Researcher: What surface does this binder cover?

Modeller: A mostly helical patch, with hydrophobic side chains among charged ones, on the small subunit of acetolactate synthase from Pyropia yezoensis. All structures and binding changes here are computed, not measured.

Researcher: The target sequence is: MKHTLSVLVQDEAGVLSRISGLFARRGFNIASLAVGPAEQIGVSRITMVVQGDNRTIEQLTKQLYKLVNILNVQDVTNIPSVERELMLIKIQINSQTRTEALEIVRIFRAKIVDIAEDLLIIEVTGDPGKIVAIEQLLTKFGIIEIARTGKILLVRTSKINTEYLKNRVVAYGT

The starting minibinder, 67 residues long, is: DPDGKREKFRRLAEIYISTDFDEETRRRILRKFDKALDEIDDDSDESYWAVLAEFLGEIREYAARNQ

Here is the predicted structure of the unmutated complex.
């Protein structure tokens, strides 16, 4: 079972080493890790996808909070969120398949960032379903290389309000 | 979005299966995809991408079993 954690950390040397060591010692499997600056100077946000059961994630969260650099840990697996990832994907093409590949790029609103007689590099951004879909669709051309950032996310404000209102009567229609 | 979102997603499914199956099988597969699209209650892009991703995975598994 995959869990998504949003973690705020102070930017200090060795923080990723400590997180990695925790994962290795406890046997946690990191499926994805994306790191970048957060909204405050000196603070980074880590979006991580971890394979484990609910008890495992509860322990991981407690262990993360023992690290002095951790400011916040949130399990957002079941919280409505905006999720995005960037993928670069290199595929093989030829004169017979080029038009079909370009049609896929257009429909996905992806970008061609490199082109040769027999190769395309495509840049796509989107939610997890979009990334999975284009990768699967492009397998028919022959995938040569993939580079993915890993997903990042922010918890929704509008989707939270929508789901919350469905479960409760609220006068927020304005 | 009123820009033919359903048609775009159906076109992607058609591209995926275009050469791997006979015409009767392609029609049956596309009918199942159309039904899955009909079950989408919201108009979110995320729902359409999720349906497409699941469909592509199912077709790949089907093709592997029926080689």
């Amino acid at each position: 079972m995959k869990h998504t954690l949003s973690v705020l950390v102070q930017d200090e040397a060795g923080v990723l080493s400590r997180i990695s060591g925790l994962f290795a010692r406890r046997g946690f499997n990191i499926a994805s890790l994306a790191v970048g600056p957060a909204e405050q100077i000196g603070v980074s946000r880590i979006t991580m996808v971890v394979q484990g059961d609910n008890r495992t994630i509860e322990q991981l969260t407690k262990q993360l909070y023992k690290l002095v650099n951790i400011l916040n840990v949130q399990d957002v697996t079941n919280i409505p969120s905006v999720e995005r990832e960037l993928m670069l994907i290199k595929i093989q093409i030829n004169s017979q398949t080029r038009t079909e590949a370009l049609e896929i790029v257009r429909i996905f609103r992806a970008k061609i960032v490199d082109i040769a007689e027999d190769l395309l590099i495509i840049e796509v951004t989107g939610d997890p379903g979009k990334i999975v879909a284009i990768e699967q669709l492009l397998t028919k051309f022959g995938i040569i290389e993939i580079a993915r950032t890993g997903k990042i996310l922010l918890v929704r404000t509008s989707k939270i309000n929508t789901e919350y209102l469905k479960n409760r009567v609220v006068a927020y229609g304005t | 979005d009123p820009d033919g979102k359903r048609e775009k997603f159906r076109r992607l499914a058609e591209i995926y299966i275009s050469t791997d199956f006979d015409e009767e099988t392609r029609r049956r597969i596309l009918r199942k995809f159309d039904k899955a699209l009909d079950e989408i209650d919201d108009d979110s892009d995320e729902s359409y991408w999720a349906v497409l991703a699941e469909f592509l995975g199912e077709i790949r598994e089907y093709a592997a079993r029926n080689q």

What does the first substitution, L12I, do?

Modeller: L12, in binder helix 1, rests against target I107, F108 and L137. With isoleucine, predicted affinity falls. No reliable bound arrangement emerges. Isoleucine is just as hydrophobic but branches nearer the backbone, so this site probably depends on leucine's shape.

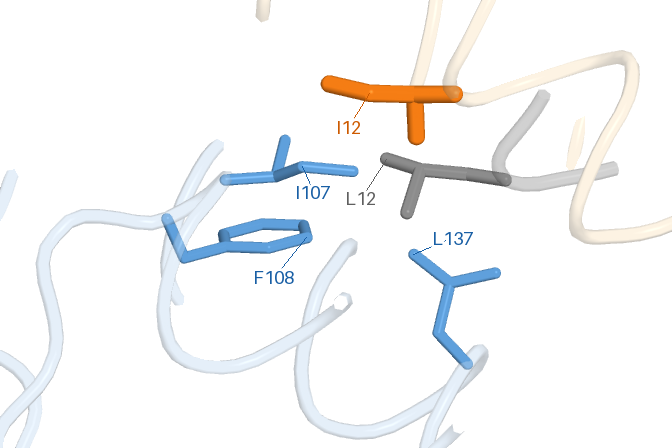
L12I, with the old side chain in gray, the new one in orange, and target I107, F108 and L137 in blue. Only one of the repeated predictions is pictured each time, with dashes for its possible hydrogen bonds; the description keeps to bonds found in a majority of the models.

Researcher: What about K8A?

Modeller: K8, also in helix 1, touches target I107 and lies near the like-charged R109. The modelled interface deteriorates, and the binder's placement becomes uncertain. Losing lysine's long chain against I107 may cost more than relieving the repulsion gains.

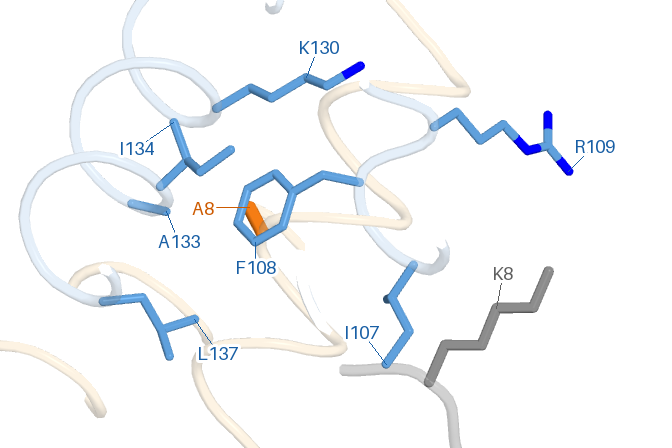
K8A overlaid on the parent's pose, with target residues including I107, F108 and R109.

Researcher: And D20M?

Modeller: D20 sits in a binder loop without consistent target contact. Predicted affinity rises sharply, and this variant becomes the parent sequence, the base for subsequent substitutions. M20 has no steady contact either, but the binder shifts, with R11 now packing against target E103 and L12 against target I104. The benefit seems indirect, perhaps through how the loop positions helix 1.

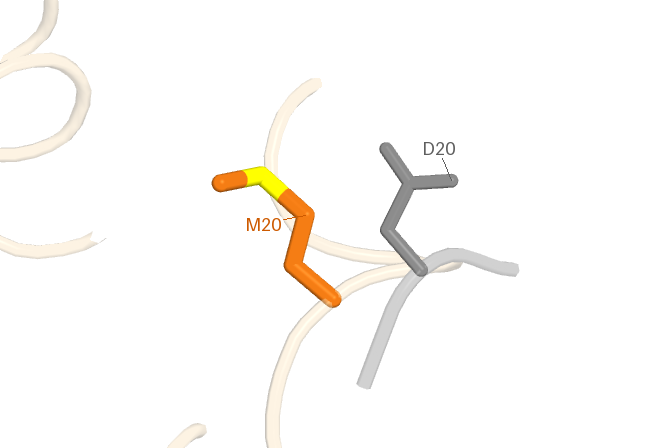
D20M, with no target residue near enough to draw.

Researcher: How does W49D fare?

Modeller: W49, in binder helix 3, lies across target F108, G129 and K130. Aspartate is predicted to destabilize the complex severely. The binder has no dependable placement, probably because a short, charged side chain cannot replace the ring's broad packing surface.

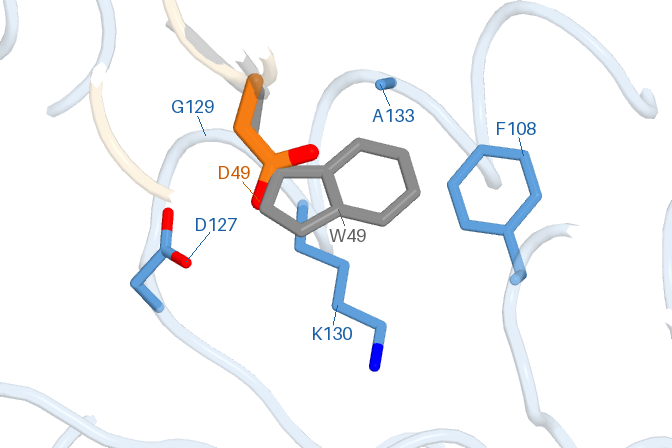
W49D overlaid on the parent's pose, with target F108, D127, G129, K130 and A133.

Researcher: What happens with D41E?

Modeller: D41, in a binder loop, only grazes target Y164. Predicted affinity is about the same, so the parent sequence stays. E41 keeps the charge and finds no lasting contact, suggesting that extra reach offers little here.

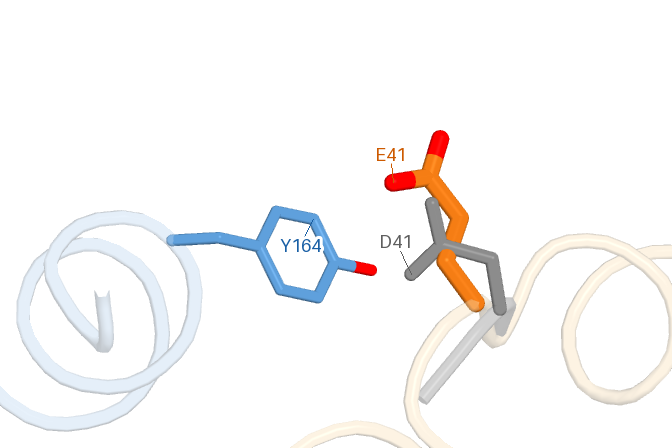
D41E beside target Y164.

Researcher: And E54A?

Modeller: E54, in helix 3, has only a marginal contact with target R168. The modelled interface scores much as before, and the substitution is not kept. A54 has no regular partner, and binder E46 no longer sits near the like-charged target D127. The contact with R168 apparently contributes little.

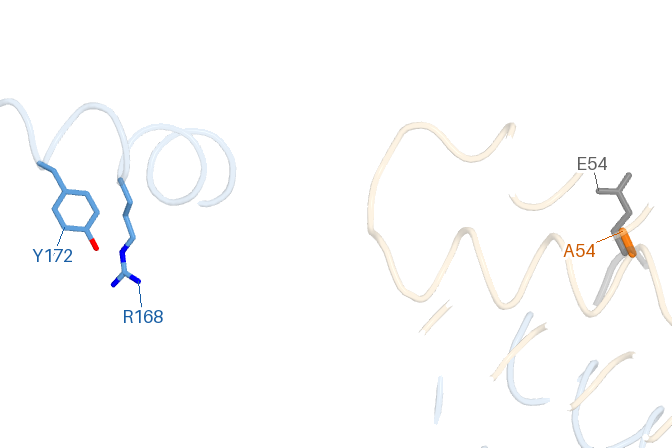
E54A with target R168 and Y172.

Researcher: What does D42E do?

Modeller: D42 is a binder loop residue with no persistent target contact. Predicted affinity holds about level, and aspartate stays. E42 also lacks a partner, and although binder A50 now meets target R168, that brings no evident benefit.

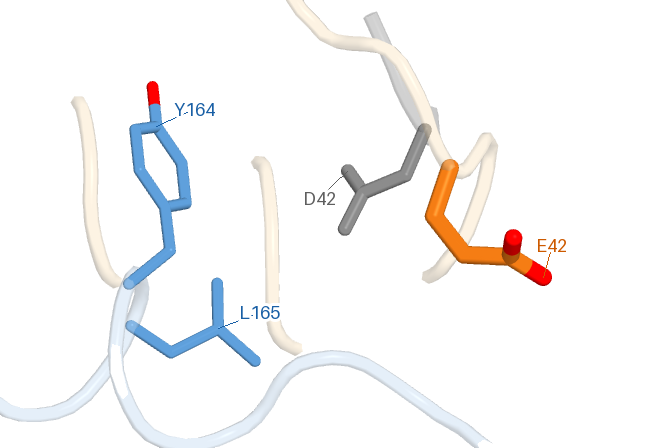
D42E with target Y164 and L165.

Researcher: How about D41L?

Modeller: This round replaces the loop aspartate that brushes target Y164 with a hydrophobic residue. Predicted affinity hardly changes, leaving the parent sequence in place. Leucine also just skims Y164, so the position seems too peripheral for either replacement to matter.

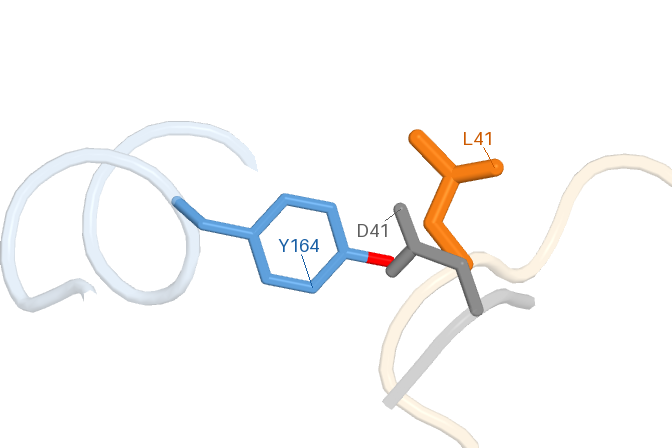
D41L beside target Y164.

Researcher: And L12F?

Modeller: In the parent sequence, L12 nestles among target I104, I107, F108 and L137. Predicted affinity decreases greatly with phenylalanine, and no convincing complex forms in the prediction. The ring is probably too bulky. Together with L12I, this suggests that hydrophobicity is not enough without the matching shape.

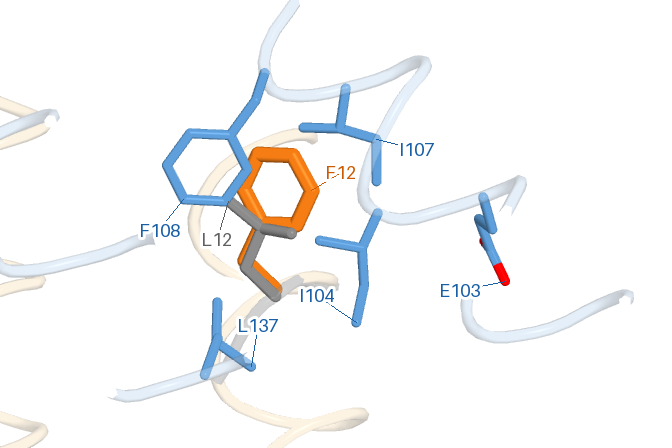
L12F overlaid on the parent's pose, with target E103, I104, I107, F108 and L137.

Researcher: What comes of A53L?

Modeller: A53, in helix 3, sits against target G129 and V132. The modelled interface deteriorates. Leucine contacts V132 and A133, and the binder shifts. Binder S18 and W49 gain hydrogen bonds to target E100 and D127, respectively, but binder E46 loses its salt bridge to target R84. E46 also leaves D127, while binder D45 brings another negative charge near it. The larger side chain likely pushes the helix out of a close fit.

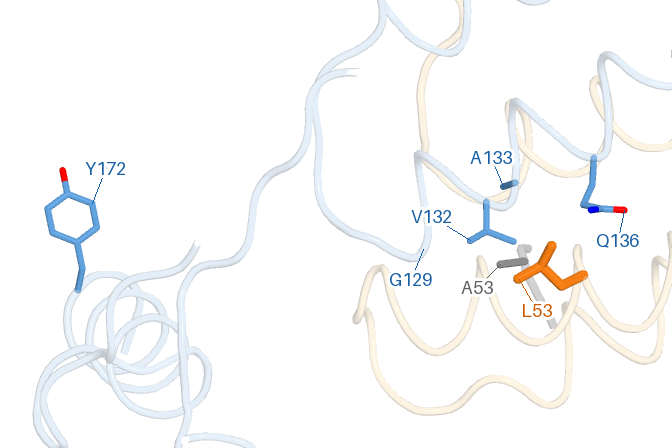
A53L with target G129, V132, A133, Q136 and Y172.

Researcher: What about I15V?

Modeller: I15, in helix 1, packs against target E100, E103 and I104, and its backbone hydrogen-bonds to target K140. Predicted affinity falls steeply, and the binding position is left unresolved. Valine offers the same backbone but one carbon fewer, so isoleucine's extra reach probably matters for packing.

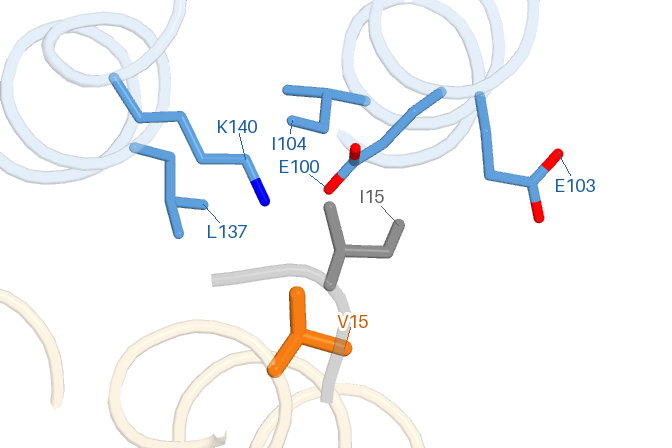
I15V with target E100, E103, I104, L137 and K140.

Researcher: And L56Y?

Modeller: L56, in helix 3, lies against target A133, Q136 and L137. Tyrosine is predicted to destabilize the complex greatly. It keeps those neighbours, while binder I15 gains contact with target L137, and W49 with target D127 and A133. However, binder R11 loses its packing against target E103 and I107, and L12 loses target I104. Accommodating the larger, more polar ring may unseat helix 1.

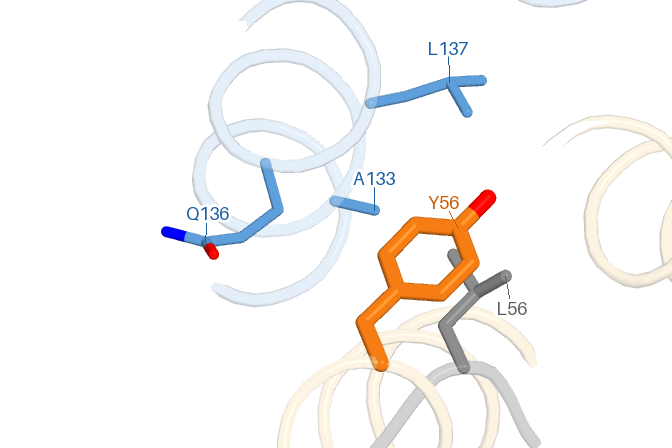
L56Y with target A133, Q136 and L137.

Researcher: How does A13V turn out?

Modeller: A13, in helix 1, makes no sustained contact with the target. Predicted affinity increases, and A13V joins D20M in the parent sequence. Valine has no steady target partner either, so contacts do not explain the gain. Better packing within the binder is one possibility.

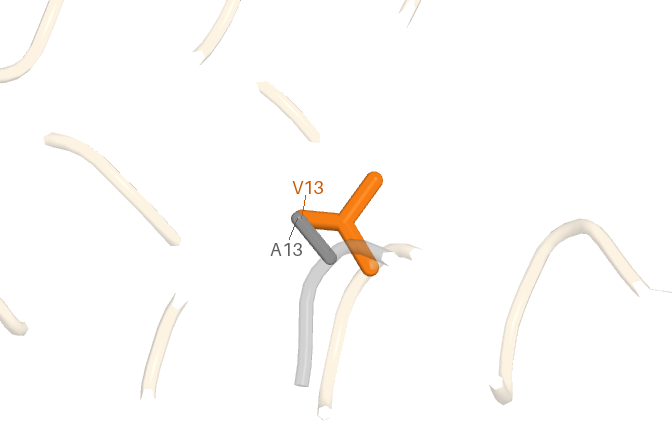
A13V, with no target residue within drawing range.

Researcher: What does S18W do?

Modeller: S18, in helix 1, hydrogen-bonds to target K140. The modelled interface deteriorates with tryptophan. The ring only brushes target E100, so the substitution appears to surrender a useful polar contact for very little packing.

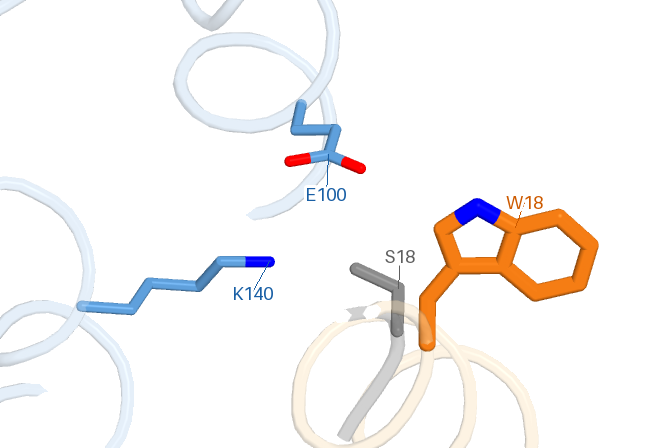
S18W with target E100 and K140.

Researcher: And L56D?

Modeller: Binder L56 still contacts target A133, Q136 and L137. There is a large fall in predicted affinity, with no trustworthy bound structure. Aspartate would put a charge against a largely nonpolar patch. Considering tyrosine too, the site seems to need a hydrophobic side chain of moderate size.

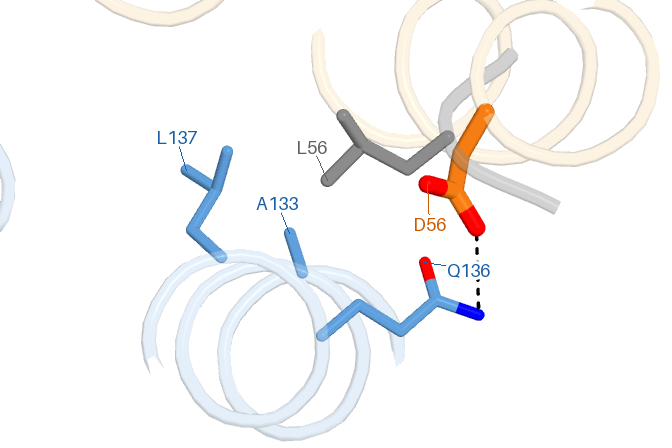
L56D with target A133, Q136 and L137.

Researcher: What about A53E?

Modeller: Binder A53 now rests against target V132 and A133. The modelled interface deteriorates markedly. Glutamate touches target G129 and V132, while binder R60 packs against and hydrogen-bonds to target Q136, which binder L56 no longer touches. As with leucine, size is a likely problem, and a partly buried charge may add to it.

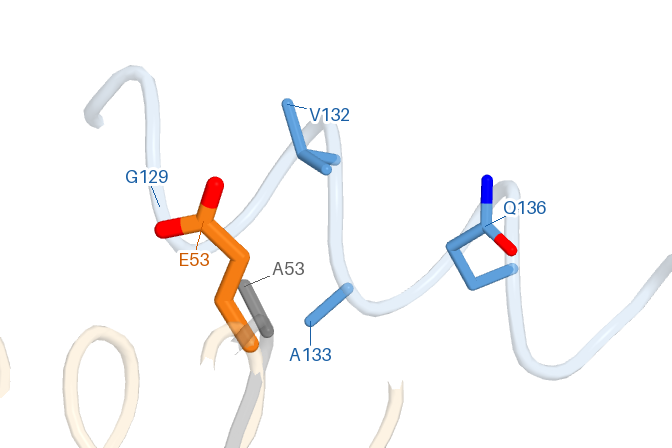
A53E with target G129, V132, A133 and Q136.

Researcher: Which design is best overall?

Modeller: D20M+A13V, with a confidently modelled interface and predicted affinity far above the start. Its sequence is: DPDGKREKFRRLVEIYISTMFDEETRRRILRKFDKALDEIDDDSDESYWAVLAEFLGEIREYAARNQ

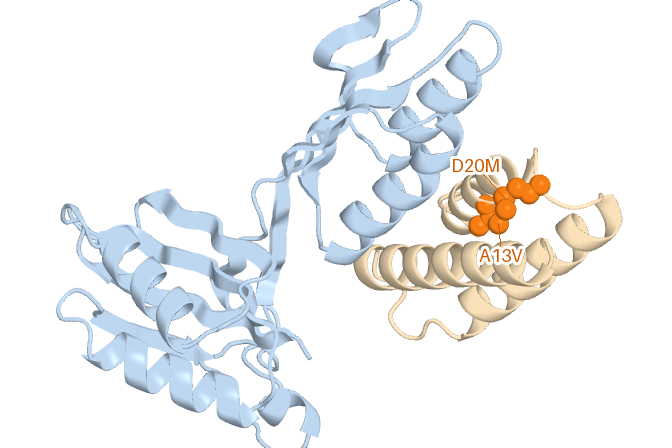
The whole final complex, with the target in pale blue, the binder in pale orange, and binder V13 and M20 as orange spheres.

Researcher: So what does this target want from a binder?

Modeller: The predictions favor closely fitted hydrophobic side chains on helices 1 and 3. On helix 1, that means leucine at 12 against target I104, I107, F108 and L137, and isoleucine at 15 against target E100, E103 and I104. On helix 3, they favor tryptophan at 49 over target F108, G129 and K130, a small alanine at 53 beside target V132 and A133, and leucine at 56 against target A133, Q136 and L137. Binder Y16 and L52 add packing, though neither is varied.

Around this core, binder S18 hydrogen-bonds to target K140. Salt bridges link binder R11 to target E103 and binder E46 to target R84 and R156, with their individual value untested. The predictions also favor keeping binder K8 over alanine, along with M20 and V13, which seem to help indirectly. Binder positions 41, 42 and 54 tolerate the substitutions tried.

They argue against reshaping 12, shortening 15, adding bulk at 18, 53 or 56, and placing acidic side chains at 49, 53 or 56.